# Tuning an antibody against a clostridial DUF177 protein

An arginine sits on a strand of the target, a DUF177 domain-containing protein from Clostridia, where both chains of an antibody Fv reach it. In the starting design, a heavy-chain leucine rests against it and a light-chain aspartate pairs with its charge. All structures and binding outcomes here are computed predictions, not measurements.

Target: MLDISHALKNPGRIYPLNVEVQLPELEVMGEVVSFENARITGELLGTGENVSVKGTVSADIIAHCARCLAPVRTSMETQVKETFVRPEKAGADSDAYPIVGTEIELEDLAKDALVLDLPMRFLCSEDCKGLCPKCGANRNERSCKCQEGEDNPFAAIRDLFSK

Starting Fv: VH: EVQLQQSGPELVKPGASVKMSCKASGYTLANVQFHWVKQKPGQGLEWIGYIYLDNGRTKYNEKFKGKATLTSDKSSSTAYMELSSLASEDSAVYYCARTDPTLELGYWGQGTLVTVSA VL: NIMMTQSPSSLAVSAGEKVTMSCKSSQSVYVSAVNINFLAWYQQKPGQSPKLLIYWGSNRYSGVPDRFTGSGSGTDFTLTISSVQAEDLAVYYCHQDRISSTFGGGTKLEIK

Here is the predicted structure of the unmutated complex.
Amino acid sequence: MLDISHALKNPGRIYPLNVEVQLPELEVMGEVVSFENARITGELLGTGENVSVKGTVSADIIAHCARCLAPVRTSMETQVKETFVRPEKAGADSDAYPIVGTEIELEDLAKDALVLDLPMRFLCSEDCKGLCPKCGANRNERSCKCQEGEDNPFAAIRDLFSK
Amino acid sequence: EVQLQQSGPELVKPGASVKMSCKASGYTLANVQFHWVKQKPGQGLEWIGYIYLDNGRTKYNEKFKGKATLTSDKSSSTAYMELSSLASEDSAVYYCARTDPTLELGYWGQGTLVTVSA
Amino acid sequence: NIMMTQSPSSLAVSAGEKVTMSCKSSQSVYVSAVNINFLAWYQQKPGQSPKLLIYWGSNRYSGVPDRFTGSGSGTDFTLTISSVQAEDLAVYYCHQDRISSTFGGGTKLEIK
């Protein structure tokens, strides 16, 4: 929770924002991702009864490579500009983020911003060779005879017949 | 195979700055981090910070903010560290290390000796 | 920040003896999204750069002899050398990189 009483008392004044946030693991498109070192940097602005947050959400992402399933760690940042409102002033169908007393919770804002900007997949390398569909070998780490040494479809048949 | 070659030893005066390099050879994975580690004679390893080669984003040990500046050149697979306002306590070996497919520091440079003397 | 505490700071043993050293983190180093403890052990022999010895708490890095075993999870980790050899003279560092990066203070192993 972040105390924003100063922004509510001083409409129109910009305050610097630099806050670490804790984010849960999320399942996105069938993949589980973890967020580490998540942070919101930017500006806090009181706008009368409301508070606006504008800035950058950054985090490290830990997930599996989509091709070889090795762990991947990458950095991500995305832009946010959102308004926090008192629930009693919002309509019943409002999607706005709530002000609770003189505090706001930045975790949902950060989560939503990062999820919207997530890549469809994570790769350990643009040139990742992936796993062998037959034996499951990680082709980035070693050669697999299923693919490289036996590109000829008759190689396996020849072994059966050359008893 | 990835190898890390660090720039040579530096003998510098107090108050000066030094910029050292760490060049990786071999195949480069996406999202690799270069880490910098300080070791004073007879002492342990002290983490300085890392930089992502691809986008230049950094993380610093709080102790080294204002002392160390990390930069990178993606096209040459080279990471740089600049140490400013050198003092005698900055005399150390400085290692670079790079993440490997385990995400741990599988590749280490040979170290750069920095000696600060009057 | 995650603090890393190693014990003992040093020990001396005879060749062939079993050695156990401890590494404790102030917070868990486990990431459930990938089912990995981001805890590594590094070996630094005199005059050399550190070398990765154990990764993910318990996996031996390429070329590491079977006598080296990493174990533990979460916050408590152990490196065991089942039969110490002369070439094992080194300082051993644990390291976490779940949140930033932190080395332990090291355990110096001497051979009598």
């Amino acid at each position: 929770m972040l105390d924003i009483s100063h922004a509510l008392k001083n409409p129109g004044r910009i305050y610097p924002l630099n806050v670490e946030v804790q984010l849960p693991e999320l399942e996105v498109m069938g993949e589980v991702v973890s967020f580490e070192n998540a942070r919101i940097t930017g500006e806090l602005l009181g706008t009368g009864e409301n508070v606006s947050v504008k800035g950058t959400v950054s985090a490290d992402i830990i997930a599996h490579c989509a091709r070889c399933l090795a762990p991947v760690r990458t950095s991500m940042e995305t832009q946010v500009k959102e308004t926090f409102v008192r629930p009693e002033k919002a309509g019943a169908d409002s999607d706005a983020y709530p002000i609770v007393g003189t505090e706001i919770e930045l975790e949902d804002l950060a989560k939503d911003a990062l999820v919207l900007d997530l890549p469809m997949r994570f790769l350990c390398s643009e040139d990742c060779k992936g796993l062998c569909p037959k034996c499951g070998a990680n082709r980035n780490e070693r050669s697999c005879k299923c693919q490289e040494g036996e590109d000829n479809p008759f190689a396996a048949i020849r072994d059966l017949f050359s008893k | 195979e990835v190898q890390l070659q660090q720039s040579g030893p530096e003998l510098v005066k107090p108050g000066a700055s030094v910029k050292m390099s760490c060049k990786a050879s071999g195949y480069t994975l996406a999202n690799v981090q270069f880490h910098w580690v300080k070791q004073k004679p007879g002492q342990g390893l002290e983490w300085i910070g890392y930089i992502y080669l691809d986008n230049g984003r950094t993380k610093y040990n709080e102790k080294f903010k204002g002392k160390a500046t990390l930069t990178s050149d993606k096209s040459s697979s080279t990471a740089y560290m600049e140490l400013s306002s050198l003092a005698s306590e900055d005399s150390a070996v400085y290692y670079c290390a790079r993440t490997d497919p385990t995400l741990e520091l599988g590749y280490w440079g040979q170290g750069t000796l920095v000696t600060v003397s009057a | 920040n995650i603090m890393m505490t190693q014990s003992p700071s040093s020990l001396a043993v005879s060749a062939g003896e079993k050695v156990t050293m401890s590494c404790k983190s102030s917070q868990s180093v486990y990431v459930s999204a990938v089912n990995i403890n981001f805890l590594a052990w590094y070996q630094q022999k005199p005059g050399q750069s550190p070398k990765l010895l154990i990764y993910w708490g318990s996996n031996r890095y390429s070329g590491v002899p079977d006598r080296f075993t990493g174990s533990g999870s979460g916050t408590d980790f152990t490196l065991t050398i089942s039969s110490v050899q002369a070439e094992d003279l080194a300082v051993y560092y644990c390291h976490q990189d779940r949140i930033s990066s932190t080395f332990g203070g090291g355990t110096k192993l001497e051979i009598k």

H: and L: mark the binder's heavy and light chains, and unprefixed residues belong to the target. Numbering is sequential along each chain.

## Round 1: H:Y52W

Per the model, H:Y52W probably boosts affinity for the target. In CDR-H2, the tyrosine hydrogen-bonds to D60 and lies against T74 and S75. Tryptophan keeps these contacts and also presses on D60 and R73, suggesting that its larger ring covers the strands more fully. Elsewhere, H:Y50 gains a hydrogen bond to N37, while H:K59 comes near the similarly charged R39. This variant becomes the current lead.

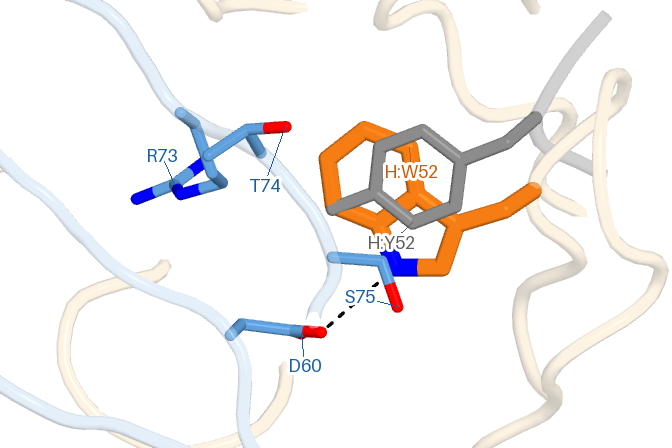
H:Y52W, with the old side chain in gray, the new one in orange, and target residues D60, R73, T74 and S75 in blue. The close-ups each come from a single predicted structure, whose polar contacts are dashed; only those that persist from model to model count as bonds in the text.

## Round 2: H:K59W

Predicted binding by the H:K59W variant surpasses that of the current lead. The CDR-H2 lysine forms a salt bridge with E20 and touches N37, but sits close to positive R39. Tryptophan spreads across E20, N37, A38 and R39 and hydrogen-bonds to N37, plausibly trading repulsion for packing. H:K65 picks up a salt bridge to E20, although negative H:E62 also approaches that glutamate. The substitution is kept.

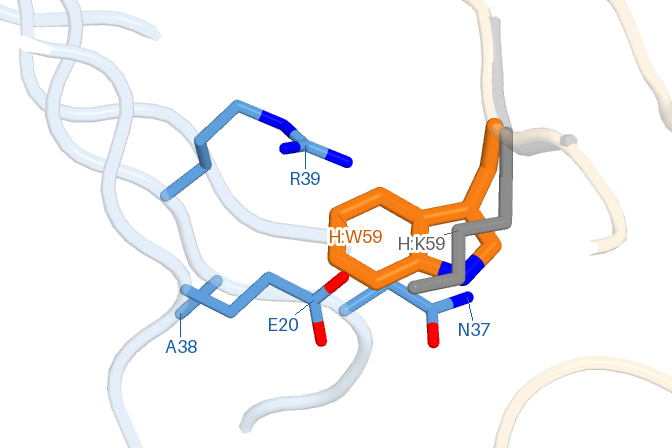
H:K59W beside target residues E20, N37, A38 and R39.

## Round 3: L:D97N

L:D97N: essentially no change in predicted binding. This CDR-L3 position loses its salt bridge to R73 but retains its backbone hydrogen bond there, so the charge appears dispensable. Some contacts elsewhere also lapse, including that of L:F38 with I62. The current lead stands.

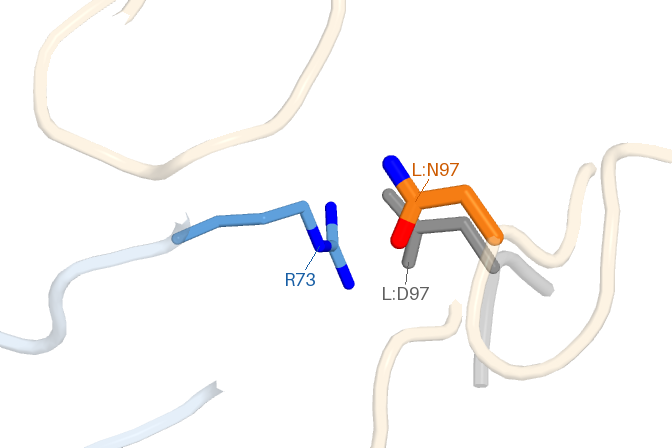
L:D97N beside target residue R73.

## Round 4: H:W52Y + H:W59K + L:D97A

In this binder, H:W52Y + H:W59K + L:D97A reduces modelled binding. H:Y52 lacks the tryptophan's contact with R73, H:K59 exchanges broad packing for a positive charge near R39, and L:A97 holds R73 by its backbone alone. Undoing both earlier gains could explain the decline, so the alanine's own effect is unknown. The set is dropped.

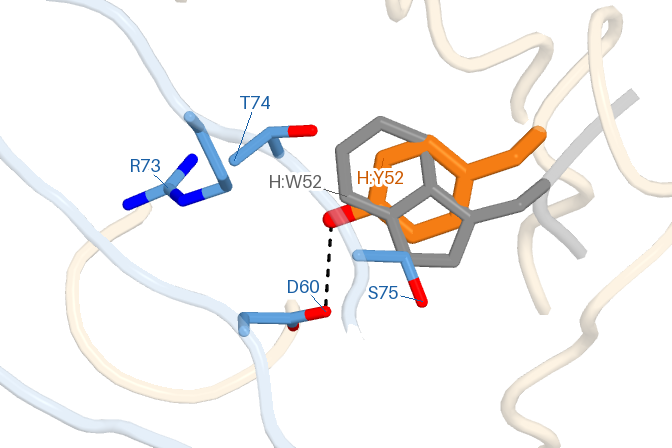
H:W52Y beside target residues D60, R73, T74 and S75.

## Round 5: L:N35G

Applied to this binder, L:N35G is predicted to be neutral for binding. Neither asparagine nor glycine makes lasting contact with the target from this CDR-L1 position, which probably explains the indifference. The asparagine stays.

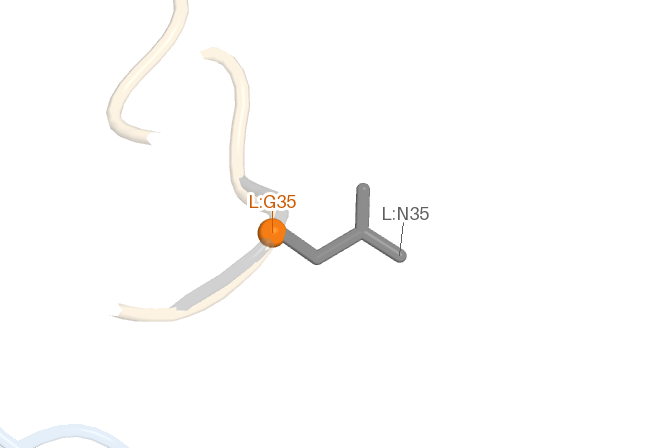
L:N35G, with no target residue near enough to draw.

## Round 6: L:R98D

L:R98D likely makes a far poorer binder than the current lead. The CDR-L3 arginine only grazes E36, and the variant cannot be placed reliably on the target, leaving its contacts unknown. One reasonable inference is that aspartate is repelled by E36, since charge can matter even without close packing. It is discarded.

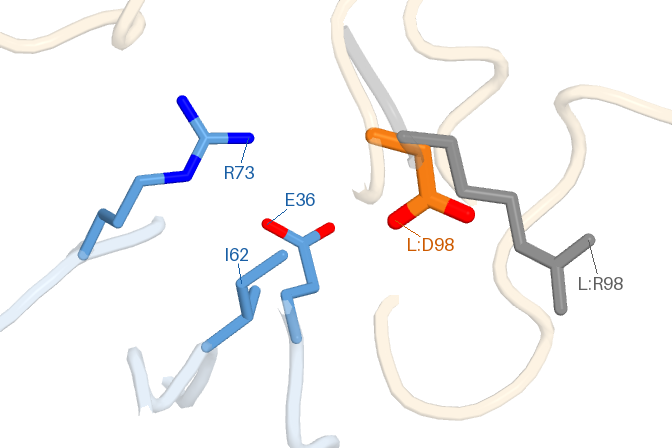
L:R98D overlaid on the earlier design's pose, with target residues E36, I62 and R73.

## Round 7: H:R57H + L:A33Y + L:F38N

Per the model, H:R57H + L:A33Y + L:F38N probably lowers affinity sharply. In the current lead, H:R57 of CDR-H2 forms a salt bridge with D60, hydrogen-bonds to S58 and the N37 backbone, and lies along S58 and A59. In CDR-L1, L:A33 nestles against V32, V33 and S34, while L:F38 touches I62.

The variant yields no trustworthy arrangement of the complex. Histidine may lack arginine's reach and charge, and tyrosine may crowd the alanine's space, but no substitution can be blamed individually. None is kept.

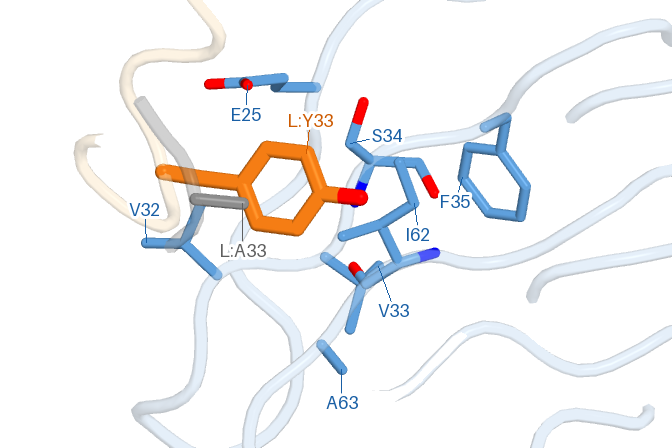
L:A33Y overlaid on the earlier design's pose, with target residues including E25, V32, V33, S34 and I62.

## Round 8: L:V34S

Computed binding by the L:V34S variant trails far behind that of the current lead. This CDR-L1 valine fills a largely nonpolar patch formed by I62, A63, H64 and P71. Serine merely brushes I62, H64 and P71, and H:N31 also loses its packing against T74. A small polar side chain apparently cannot replace valine's hydrophobic fit, and the valine stays.

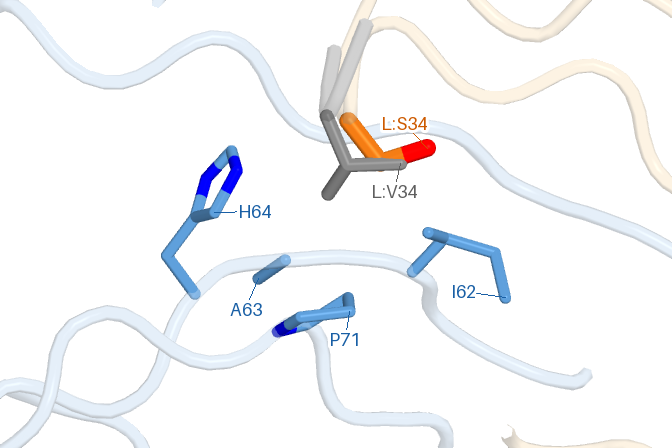
L:V34S beside target residues I62, A63, H64 and P71.

## Round 9: L:R98K

L:R98K: no appreciable change in expected binding. Lysine skims E36 just as arginine does. Alongside the aspartate result, this suggests that charge matters more here than exact shape. The current lead retains arginine.

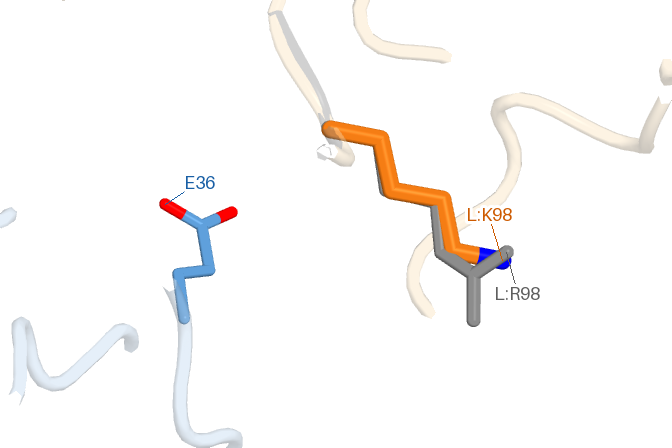
L:R98K beside target residue E36.

## Round 10: L:F38V

In this binder, L:F38V leaves predicted binding about the same. The ring's contact with I62 disappears, and valine only just reaches R73. That packing seems expendable, perhaps because L:V31 and L:V34 also cover I62. The substitution is not adopted.

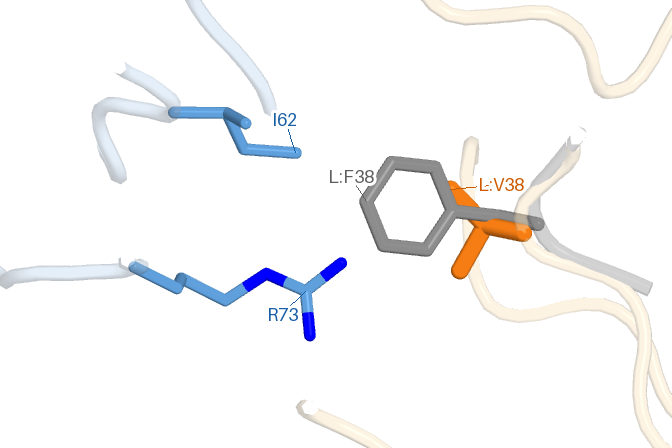
L:F38V beside target residues I62 and R73.

## Round 11: H:L103F

H:L103F is predicted to be detrimental to binding. The CDR-H3 leucine lies across P71, V72 and R73, with a backbone hydrogen bond to R73. Phenylalanine keeps only the packing against R73, so its rigid ring seems to fit this strand less well. Contacts also shift elsewhere: H:R57 swaps a hydrogen bond from S58 to S75, and L:R98 gains a salt bridge to E36. Leucine is retained.

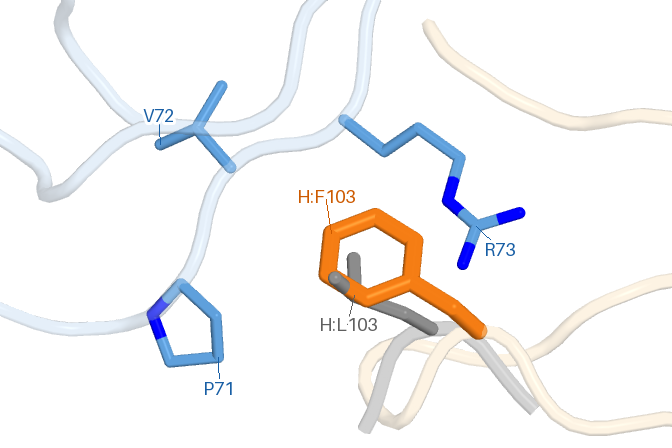
H:L103F beside target residues P71, V72 and R73.

## Round 12: L:S32N

With L:S32N, modelled binding is likely on par with the current lead. Serine and asparagine both hydrogen-bond to E25 through backbone and side chain, so they appear interchangeable at this CDR-L1 position. Serine stays.

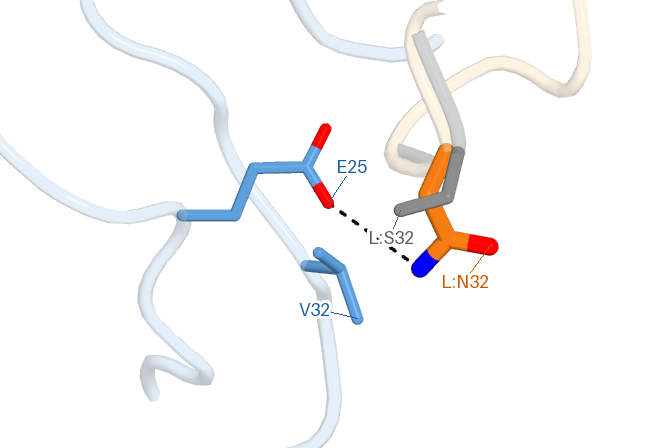
L:S32N beside target residues E25 and V32.

## Round 13: L:S32M

Per the model, L:S32M probably does not alter affinity. Methionine gives up the side-chain hydrogen bond and leans on E25 instead, while the backbone bond persists. That bond, shared by serine, asparagine and methionine, may be what counts. The current lead is unchanged.

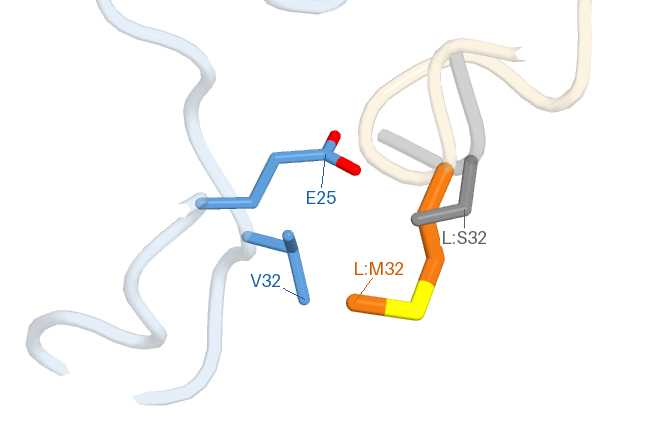
L:S32M beside target residues E25 and V32.

## Round 14: H:L29I + L:D97N + L:I99G

Predicted binding by the H:L29I + L:D97N + L:I99G variant surpasses that of the current lead. In CDR-H1, neither H:L29 nor H:I29 steadily contacts the target. In CDR-L3, L:N97 again loses the salt bridge to R73, while L:G99 replaces isoleucine's glancing touch on N37 with a backbone hydrogen bond. L:R98 now settles against E36 in a salt bridge, and H:N31 hydrogen-bonds to the R73 backbone. The contacts lost in round 3 are lost again.

Glycine may let the loop sit closer to the target. However, only L:D97N has been tried alone, with a neutral result, so the gain belongs to the combination. All three are carried forward.

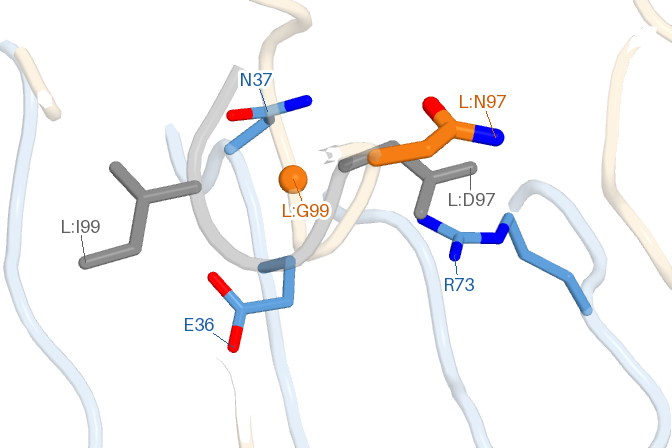
L:D97N + L:I99G beside target residues E36, N37 and R73.

## The resulting design

The best design overall carries H:L29I + H:Y52W + H:K59W + L:D97N + L:I99G. It is predicted to bind far better than the starting Fv, and its interface is modelled with confidence.

Final Fv: VH: EVQLQQSGPELVKPGASVKMSCKASGYTIANVQFHWVKQKPGQGLEWIGYIWLDNGRTWYNEKFKGKATLTSDKSSSTAYMELSSLASEDSAVYYCARTDPTLELGYWGQGTLVTVSA VL: NIMMTQSPSSLAVSAGEKVTMSCKSSQSVYVSAVNINFLAWYQQKPGQSPKLLIYWGSNRYSGVPDRFTGSGSGTDFTLTISSVQAEDLAVYYCHQNRGSSTFGGGTKLEIK

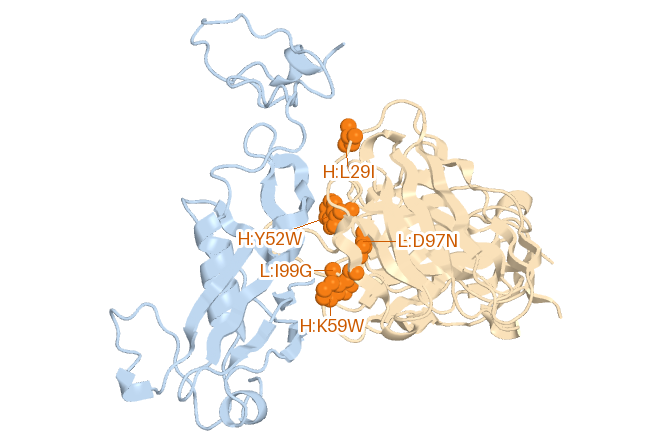
The whole final complex, with the target in pale blue, the binder in pale orange, and side chains that differ from the start as orange spheres.

## What this target wants from a binder

The predictions favor broad aromatic coverage from CDR-H2, with H:W52 over D60 and R73 to S75, and H:W59 over E20, N37 and R39. Polar contacts from H:Q33, H:Y50 and H:R57 surround D60, although none is tested alone. Around P71, the preference is for branched aliphatic side chains, L:V34 and H:L103.

In CDR-L3, the predictions favor arginine or lysine at L:98 near E36, and glycine at L:99 in company with H:L29I and L:D97N. Positions L:32, L:35, L:38 and L:97 tolerate the single substitutions tried.

The changes to avoid, as modelled, are a negative charge at L:98, a small polar residue at L:34, a phenyl ring at H:103, and the combination H:R57H + L:A33Y + L:F38N.